An Antibody Fv on the Helices of NblA: A Walk Through the Interface

The surface we looked at was made of helices. One helical stretch near the start of the chain offered greasy side chains interrupted by acids; a second, further along, added leucine, tyrosine and several arginines. The target was NblA from Nostoc, the phycobilisome degradation protein, a small protein that helps cyanobacteria dismantle their light-harvesting antennae when nutrients run short. The binder was an antibody Fv, with a heavy chain (HC) and a light chain (LC). Structures and binding outcomes alike came from computation, and nothing was measured at the bench.

Target, NblA: MNEYDYLRAFVMERFDSEVTTEVDPLHDQHKLLLLQKNYLEAARLETLRDRILQELYIKRARAEEIINWLSLDNQLRRECTT
Starting binder, HC then LC: VH: EVQLQQSGAELVRPGALVKLSCKASGFTFAIHSMHWVKQRPEQGLEWIGRIFPLTGNTIYDPKFQGKASITADTSSNTAYLQLSSLTSEDTAVYYCARVNQPSGGYALDYWGQGTSVTVSS VL: DIQMTQSPASLSVSVGETVTITCRASENIRNELAWYQQKQGKSPQLLVYAASNLADGVPSRFSGSGSGTQYSLKINSLQSEDFGNYYCQHFIRSPTRTFGGGTKLEIK

Here is the predicted structure of the unmutated complex.
């Protein structure tokens, strides 16, 4: 296995951790607001939660793209060695 | 070839503690999250939690916090599930499984054969 | 936590028929959904990941589809070896309720 596989694994692990710490608690708070019949604040929280999750997905995709580009670049440089 | 070999069946008393093992081979253990899944007789699948072996970071279903403890030993390529304060509700088959690859979408692509735990009074 | 509702709970069908199993999530899970097959007495096996991608070695008669909160597993031209239990799973949005309740597929 190579270093790029380790970087890809770390990106996924970070994503799992960030969803668990930043998104899942908002899900629990959303349930509480619905039980309290606070529908306006529940809708605002839902929008915030979805935006945060979208940003986490974008962050994951950008990191994966960079790693893939670095892996390809490193492979091309090795093929050009004497 | 990817293999997950689980430890043998356990017959234990209520209140006891058991530690199950899942030995991995055929892949880079340190960078694949290892998951544990419970299946009671004639029941569906319940997710217990997972560990990322390289860092030791764990995530648990809240139902299993305080019940389950997941560890991994990268020198032996083995993940462990410890179950404490056993009751009849813990009687089940326990599976370990790995995430299918380090990047992209994930799923549990390889599963161990399962370990039967029977808690008898 | 995200509720995963899988339907139907059981199906009795004949070889050669086409079957659709549905998994509904209580919230948008952004295609982070897998399908598994568990034959009697065996460990689960991965069929589909990321909603629509077939795992290696899975016959093309299986297909996954869906987005948002609704996902389906379709089995075209059912074979005798396809009988068993089917589960959907969501991982990343909420670890607390990751599996659907399952679908038992039986020979009619």

Residues were numbered sequentially along each chain as shown. In the starting model, HC covered the first helical stretch. HC Ile31 packed on target Asp5, Tyr6 and Ala9, HC Phe52 on target Ala9 and Glu13, and HC Arg50 formed salt bridges with target Glu13 and Asp16. LC leaned on the second stretch, where LC Glu27 and LC Glu32 paired with target Arg49 and Arg60. Each step below was compared with the baseline, meaning the best design up to that point.

1. The first step put tyrosine in place of LC Arg30 and alanine in place of LC Glu32, both in the first light-chain loop. Arg30 had packed on target Leu53 and Tyr57 and hydrogen-bonded to Gln54; Glu32 had packed on Tyr57 and formed a salt bridge with Arg60. Due to this pair of substitutions, the interaction was predicted to be undermined, and the baseline stayed as it was. The model did not place the new side chains reliably, so their contacts could not be read. A likely factor was the loss of Glu32's negative charge opposite Arg60, though the two changes were not separated.

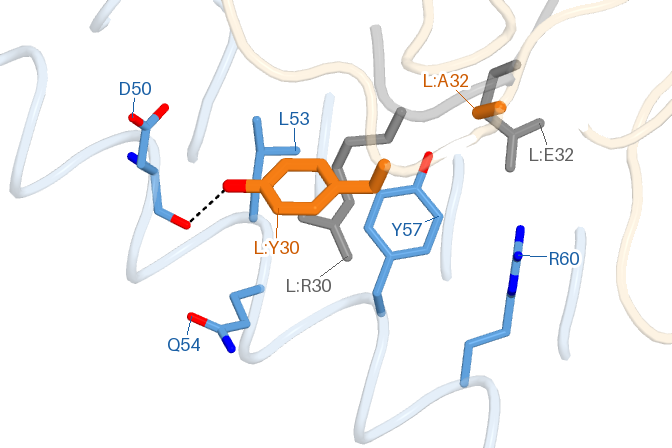
Tyrosine in place of LC Arg30 and alanine in place of LC Glu32, near target Leu53, Tyr57 and Arg60, with old side chains in gray, new ones in orange and target residues in blue. In every panel, a dashed line is a polar contact in that particular model; some don't hold up in repeat predictions, and the text doesn't count them.

2. The second step moved to HC, with glutamate in place of Ala30 in the first loop and arginine in place of Gly104 in the third. Ala30 had made no steady contact with the target, and Gly104 had only grazed Met12 and Glu64. When the double substitution was modeled, the complex with the target was predicted to be stabilized, and this design became the new baseline. HC Glu30 now packed on target Tyr6 and hydrogen-bonded to it, while Arg104 found no steady partner. Nearby, HC Thr28 also packed on Tyr6, and HC Asn57 hydrogen-bonded to Glu13. The new contacts pointed towards Glu30, a polar side chain able to engage the tyrosine, but the pair was never split.

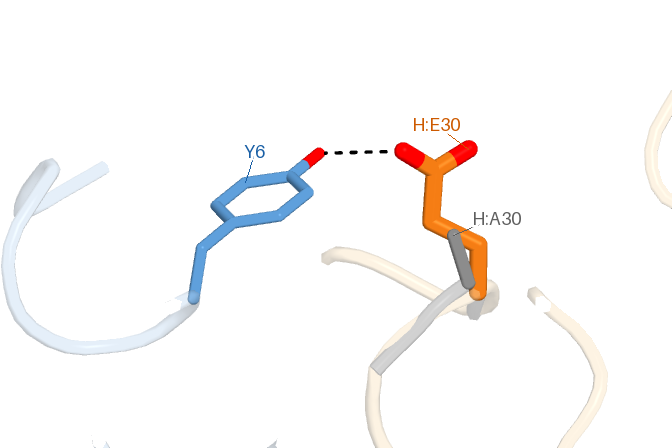
Glutamate in place of HC Ala30, beside target Tyr6.

3. Next came tyrosine in place of HC Phe52, in the second heavy loop, and asparagine in place of HC Pro102, in the third. Phe52 had packed on target Ala9 and Glu13, and Pro102 on Arg8 and Ala9. Against the target, the double variant was predicted to perform far worse than the running best, so the baseline was kept. No dependable placement came back for either new residue. One possible reason was that both substitutions brought polar groups to spots where nonpolar side chains had been packing.

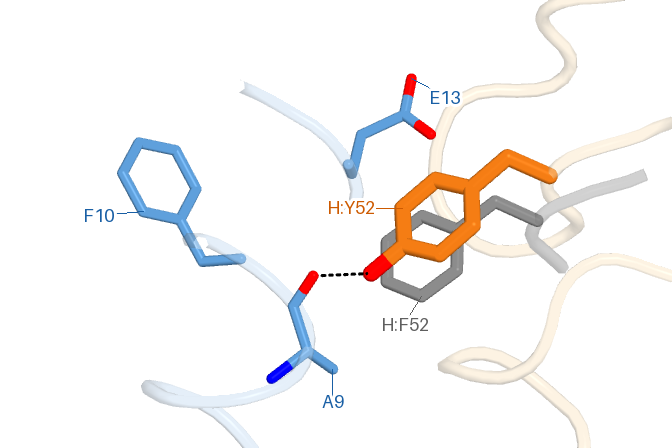
Tyrosine in place of HC Phe52, near target Ala9, Phe10 and Glu13.

4. The fourth step stayed in the second heavy loop, with valine in place of HC Leu54 and isoleucine in place of HC Asn57. Leu54 had packed on target Tyr6 and Phe10, while Asn57 had hydrogen-bonded to Glu13. Next to the running best, this variant was predicted to bind the target much less well, and it was set aside. The new contacts were too uncertain to describe. Isoleucine cannot replace asparagine's hydrogen bond to an acid, which may have contributed, but valine's smaller size could have mattered as well.

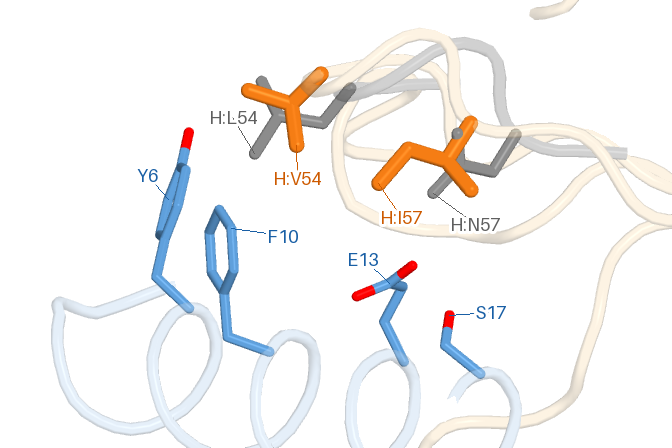
Valine in place of HC Leu54 and isoleucine in place of HC Asn57, near target Tyr6, Phe10 and Glu13.

5. Then isoleucine was modeled in place of HC Glu30, together with glycine in place of LC Glu32. Glu30 had packed on and hydrogen-bonded to target Tyr6; Glu32 had packed on Tyr57 and held its salt bridge with Arg60. For this pair, the predicted change in binding was a large decrease, and the baseline did not move. The model gave no trustworthy view of the new contacts. Both substitutions removed a carboxylate that had a polar partner on the target, a plausible cause, with no way to divide the blame.

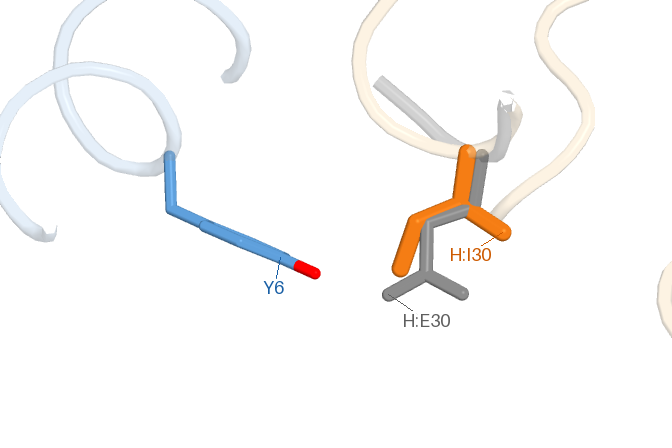
Isoleucine in place of HC Glu30, laid onto the earlier design's pose beside target Tyr6.

6. The sixth step returned to HC Phe52, now with tryptophan in its place, and added glycine in place of LC Ser94 in the third light-chain loop. Phe52 had packed on target Ala9 and Glu13, and Ser94 had made only light contact with Asp16, Val19, Thr20 and Asp24. Due to these substitutions, the interaction was predicted to be undermined, and the earlier design was retained. The new side chains had no reliable placement. Tryptophan is bulkier than phenylalanine and may have fitted poorly there, though the glycine could have played a part.

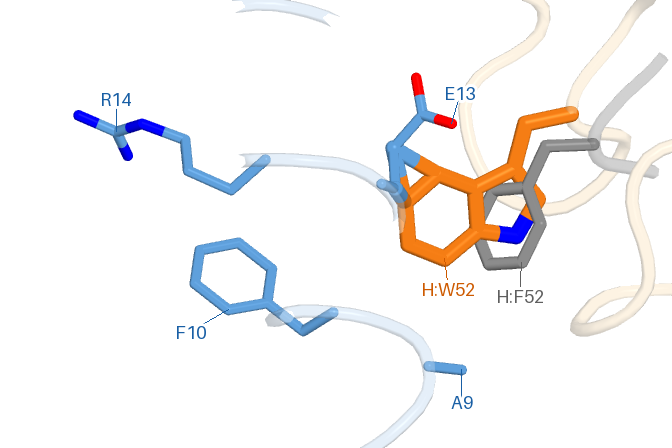
Tryptophan in place of HC Phe52, near target Ala9, Phe10 and Glu13.

7. Here arginine took the place of HC Asn57, and tyrosine took the place of LC Arg30. Asn57 had hydrogen-bonded to target Glu13, and Arg30 in this baseline had packed on Tyr57. When the pair was modeled, the complex with the target was predicted to be stabilized, and it became the new baseline. HC Arg57 formed a salt bridge with Glu13 and packed on Ser17; LC Tyr30 packed on Leu53 and Tyr57. A positive charge facing an acid offered a simple rationale on the heavy side, but the light-chain change could have helped too. The same tyrosine had been part of the weaker pair in step one, there alongside the loss of LC Glu32.

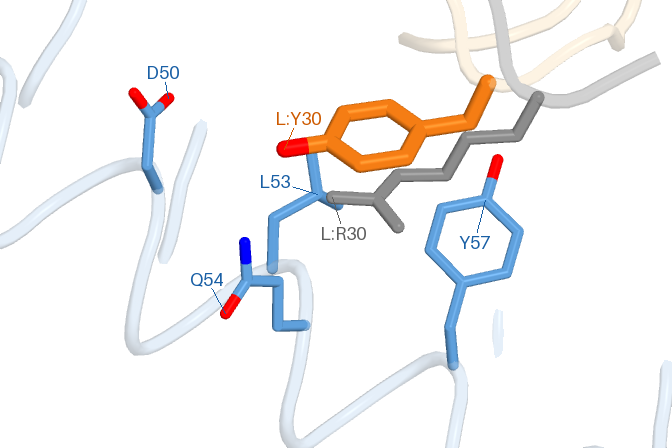
Tyrosine in place of LC Arg30, near target Leu53, Gln54 and Tyr57.

8. The eighth step placed methionine at HC Glu30 and histidine at LC Arg97, in the third light-chain loop. Glu30 still packed on and hydrogen-bonded to target Tyr6, and Arg97 formed a salt bridge with Asp16. Against the target, the variant was predicted to perform far worse than the running best, leaving the baseline in place. Its new contacts could not be assigned with confidence. Methionine lacks glutamate's carboxylate, and histidine is less dependably charged than arginine, so either polar link may have suffered.

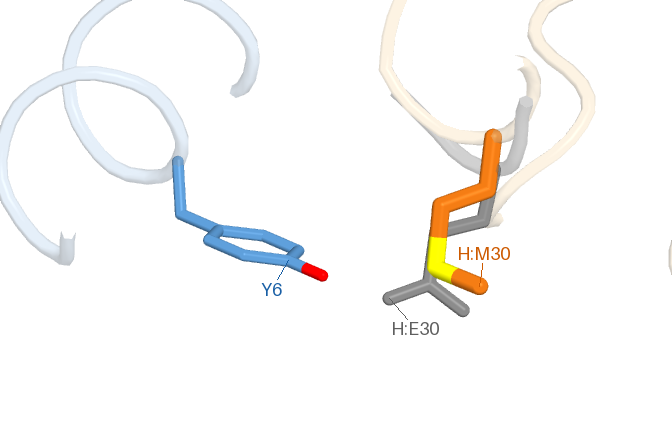
Methionine in place of HC Glu30, beside target Tyr6.

9. Asparagine then replaced HC Arg50, and tryptophan replaced HC Gly105. Arg50 had bridged to target Glu13 and Asp16, whereas Gly105 had only brushed Met12. Next to the running best, this variant was predicted to bind the target less well, and it was not carried forward. Asn50 made no steady contact, and Trp105 touched Met12 and Arg60 only lightly. HC Arg104 now packed on Glu64 and HC Tyr106 on Asp16, but HC Pro102 lost its packing on Ala9. The probable cost was at position 50, where a neutral side chain could not form salt bridges with the two acids.

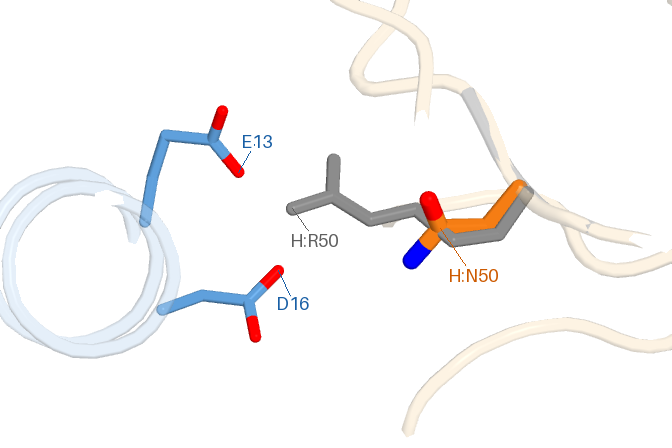
Asparagine in place of HC Arg50, near target Glu13 and Asp16.

10. In the third light-chain loop, threonine replaced LC Ile92 and lysine replaced LC Arg93. Ile92 had packed on target Tyr57. Arg93 had packed on Val19 and His27 and hydrogen-bonded to His27, despite sitting close to the like-charged Arg49. The predicted change in binding for this pair was a decrease, and the baseline held. Thr92 still packed on Tyr57, but Lys93 kept only the unfavorable proximity to Arg49. HC Thr28 gained packing on Met1. The lost contacts at position 93 were the clearest clue, although threonine was also smaller and more polar than isoleucine.

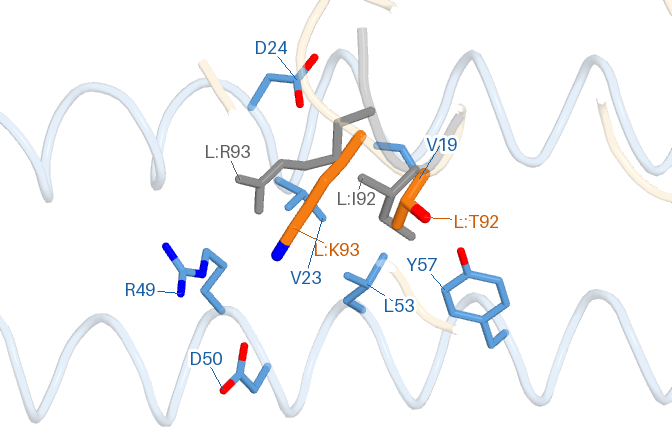
Lysine in place of LC Arg93 and threonine in place of LC Ile92, near target Val19, Arg49 and Tyr57.

11. Valine was next at HC Glu30, paired with lysine at LC Arg97. As before, Glu30 packed on and hydrogen-bonded to target Tyr6, and Arg97 bridged to Asp16. Due to the two substitutions, the interaction was predicted to be undermined, so the earlier design stood. Lys97 preserved the salt bridge with Asp16. Val30 still packed on Tyr6 but had no hydrogen bond, and HC Thr28 additionally packed on Met1. The missing polar contact at position 30 was the likeliest weakness.

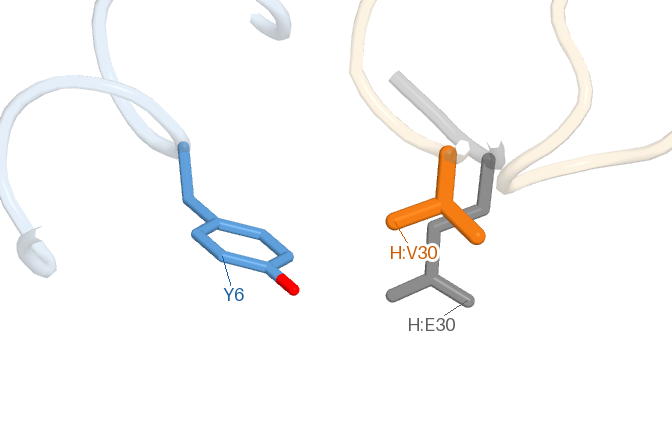
Valine in place of HC Glu30, beside target Tyr6.

12. The twelfth step brought leucine to HC Glu30 and glutamine to LC Tyr30. Glu30 had its usual packing and hydrogen bond with target Tyr6; LC Tyr30 had packed on Leu53 and Tyr57. When this double variant was modeled, the complex with the target was predicted to be strongly destabilized, and the baseline remained. Leu30 made only slight contact with Tyr6, and Gln30 packed on Tyr57 but no longer on Leu53. HC Ile31 gained packing on Met1. Both sites had lost something, perhaps because each new side chain matched its neighbors less well in polarity.

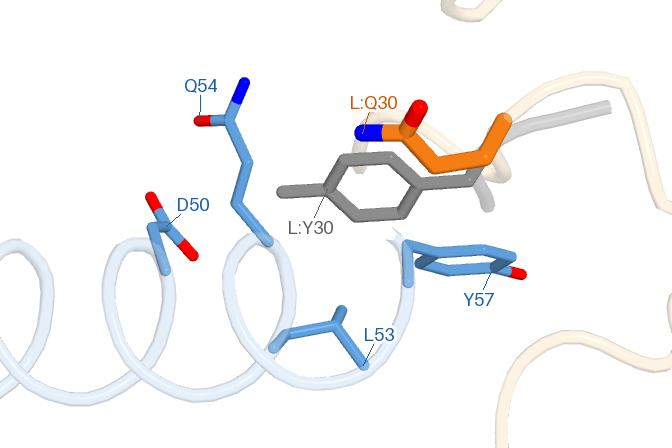
Glutamine in place of LC Tyr30, near target Leu53, Gln54 and Tyr57.

13. Two conservative changes followed: valine in place of HC Ile59, in the second heavy loop, and leucine in place of LC Ile92. Ile59 had lightly touched target Asp16 and Thr20, while Ile92 had packed on Tyr57. Against the target, this variant was predicted to perform better than the running best, and it became the new baseline. Val59 still touched Asp16 lightly. Leu92 packed on both Leu53 and Tyr57, and HC Tyr106 gained packing on Phe15. The broader nonpolar contact at Leu92 was a reasonable explanation, though valine's share was unknown.

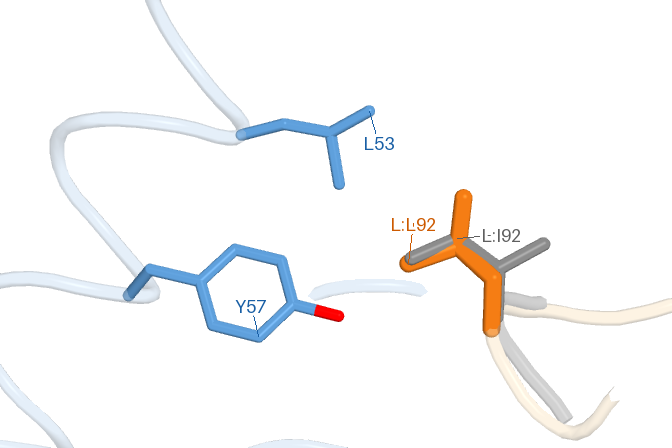
Leucine in place of LC Ile92, near target Leu53 and Tyr57.

14. In the third heavy loop, methionine replaced HC Gln101 and asparagine replaced HC Pro102. Gln101 had no steady contact, and Pro102 packed on target Arg8 and Ala9. Next to the running best, the variant was predicted to bind the target less well, and it was dropped. Met101 took over the packing on Arg8 and Ala9, Asn102 made only a light contact with Met12, and HC Ser103 packed on Glu64. The contacts did not fully explain the decline, since one residue had largely replaced the other's packing.

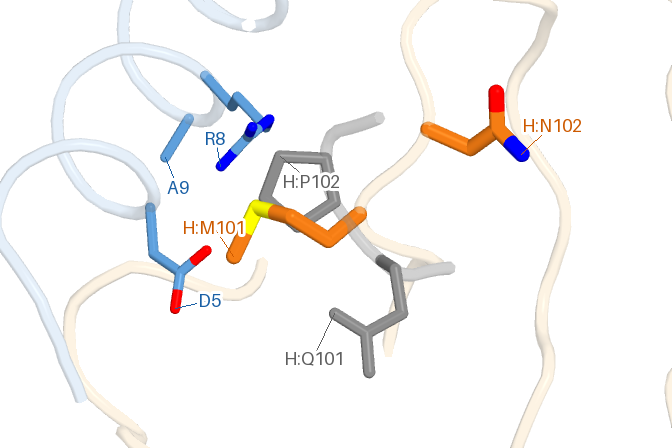
Methionine in place of HC Gln101 and asparagine in place of HC Pro102, near target Arg8 and Ala9, with the old binder laid onto the new pose.

15. Another light-chain pair put arginine in place of Tyr30 and tyrosine in place of Leu92. Both original residues had packed on target Leu53 and Tyr57. For this pair, the predicted change in binding was a large decrease, and the baseline was left unchanged. Arg30 packed only on Tyr57, whereas Tyr92 kept both partners. HC Tyr106 lost its packing on Phe15, and LC Arg93 was no longer close to Arg49. The reduced nonpolar contact at position 30 may have contributed, but it seemed a thin explanation for so large a drop.

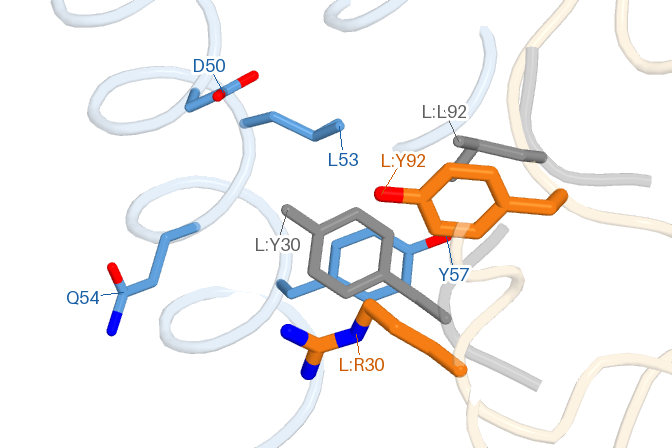
Arginine in place of LC Tyr30 and tyrosine in place of LC Leu92, near target Leu53 and Tyr57.

The best design was therefore the one from step thirteen, predicted to bind far better than the start. It carried glutamate at HC 30, arginine at HC 57 and HC 104, valine at HC 59, tyrosine at LC 30 and leucine at LC 92. The model was moderately confident in its interface.

Best design, HC then LC: VH: EVQLQQSGAELVRPGALVKLSCKASGFTFEIHSMHWVKQRPEQGLEWIGRIFPLTGRTVYDPKFQGKASITADTSSNTAYLQLSSLTSEDTAVYYCARVNQPSRGYALDYWGQGTSVTVSS VL: DIQMTQSPASLSVSVGETVTITCRASENIYNELAWYQQKQGKSPQLLVYAASNLADGVPSRFSGSGSGTQYSLKINSLQSEDFGNYYCQHFLRSPTRTFGGGTKLEIK

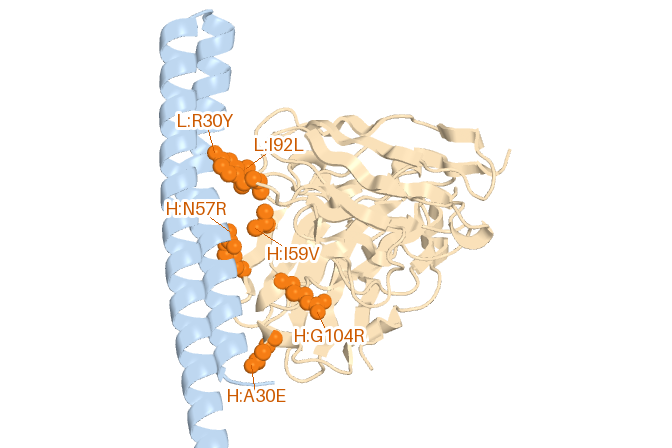
The whole final complex, with the target in pale blue, the binder in pale orange and the side chains that differ from the start as orange spheres.

What, then, did this target want from a binder? On the heavy side, the predictions favored glutamate at position 30, against target Tyr6. Isoleucine, methionine, valine and leucine all fared worse there, though always with a second substitution. They favored arginine at positions 50 and 57, where target Glu13 and Asp16 supplied negative charge. Phenylalanine at 52 looked preferable to tyrosine or tryptophan, and proline at 102 to asparagine, again only from paired changes. Leucine at 54 packed on Tyr6 and Phe10, and its one replacement, valine, came in a losing pair.

On the light side, the predictions favored a nonpolar side chain at position 92, leucine above all, against target Leu53 and Tyr57. Tyrosine at 30 shared that patch and appeared in a winning pair; glutamine and a return to arginine appeared in losing ones. Glutamate at 32 was worth keeping opposite Arg60, since both pairs that removed it scored as weaker. Arginine at 97 suited Asp16, and lysine kept that bridge, but neither lysine nor histidine was tested alone. Arginine at 93 made useful contacts despite nearby Arg49, and lysine offered fewer.

HC Ile31, HC Tyr106 and LC Glu27 also contributed contacts, but were never varied, so their preferences remained open. The predictions advised against giving up charges that face opposite charges, putting purely greasy side chains at HC 30, or trusting a retained contact to guarantee binding.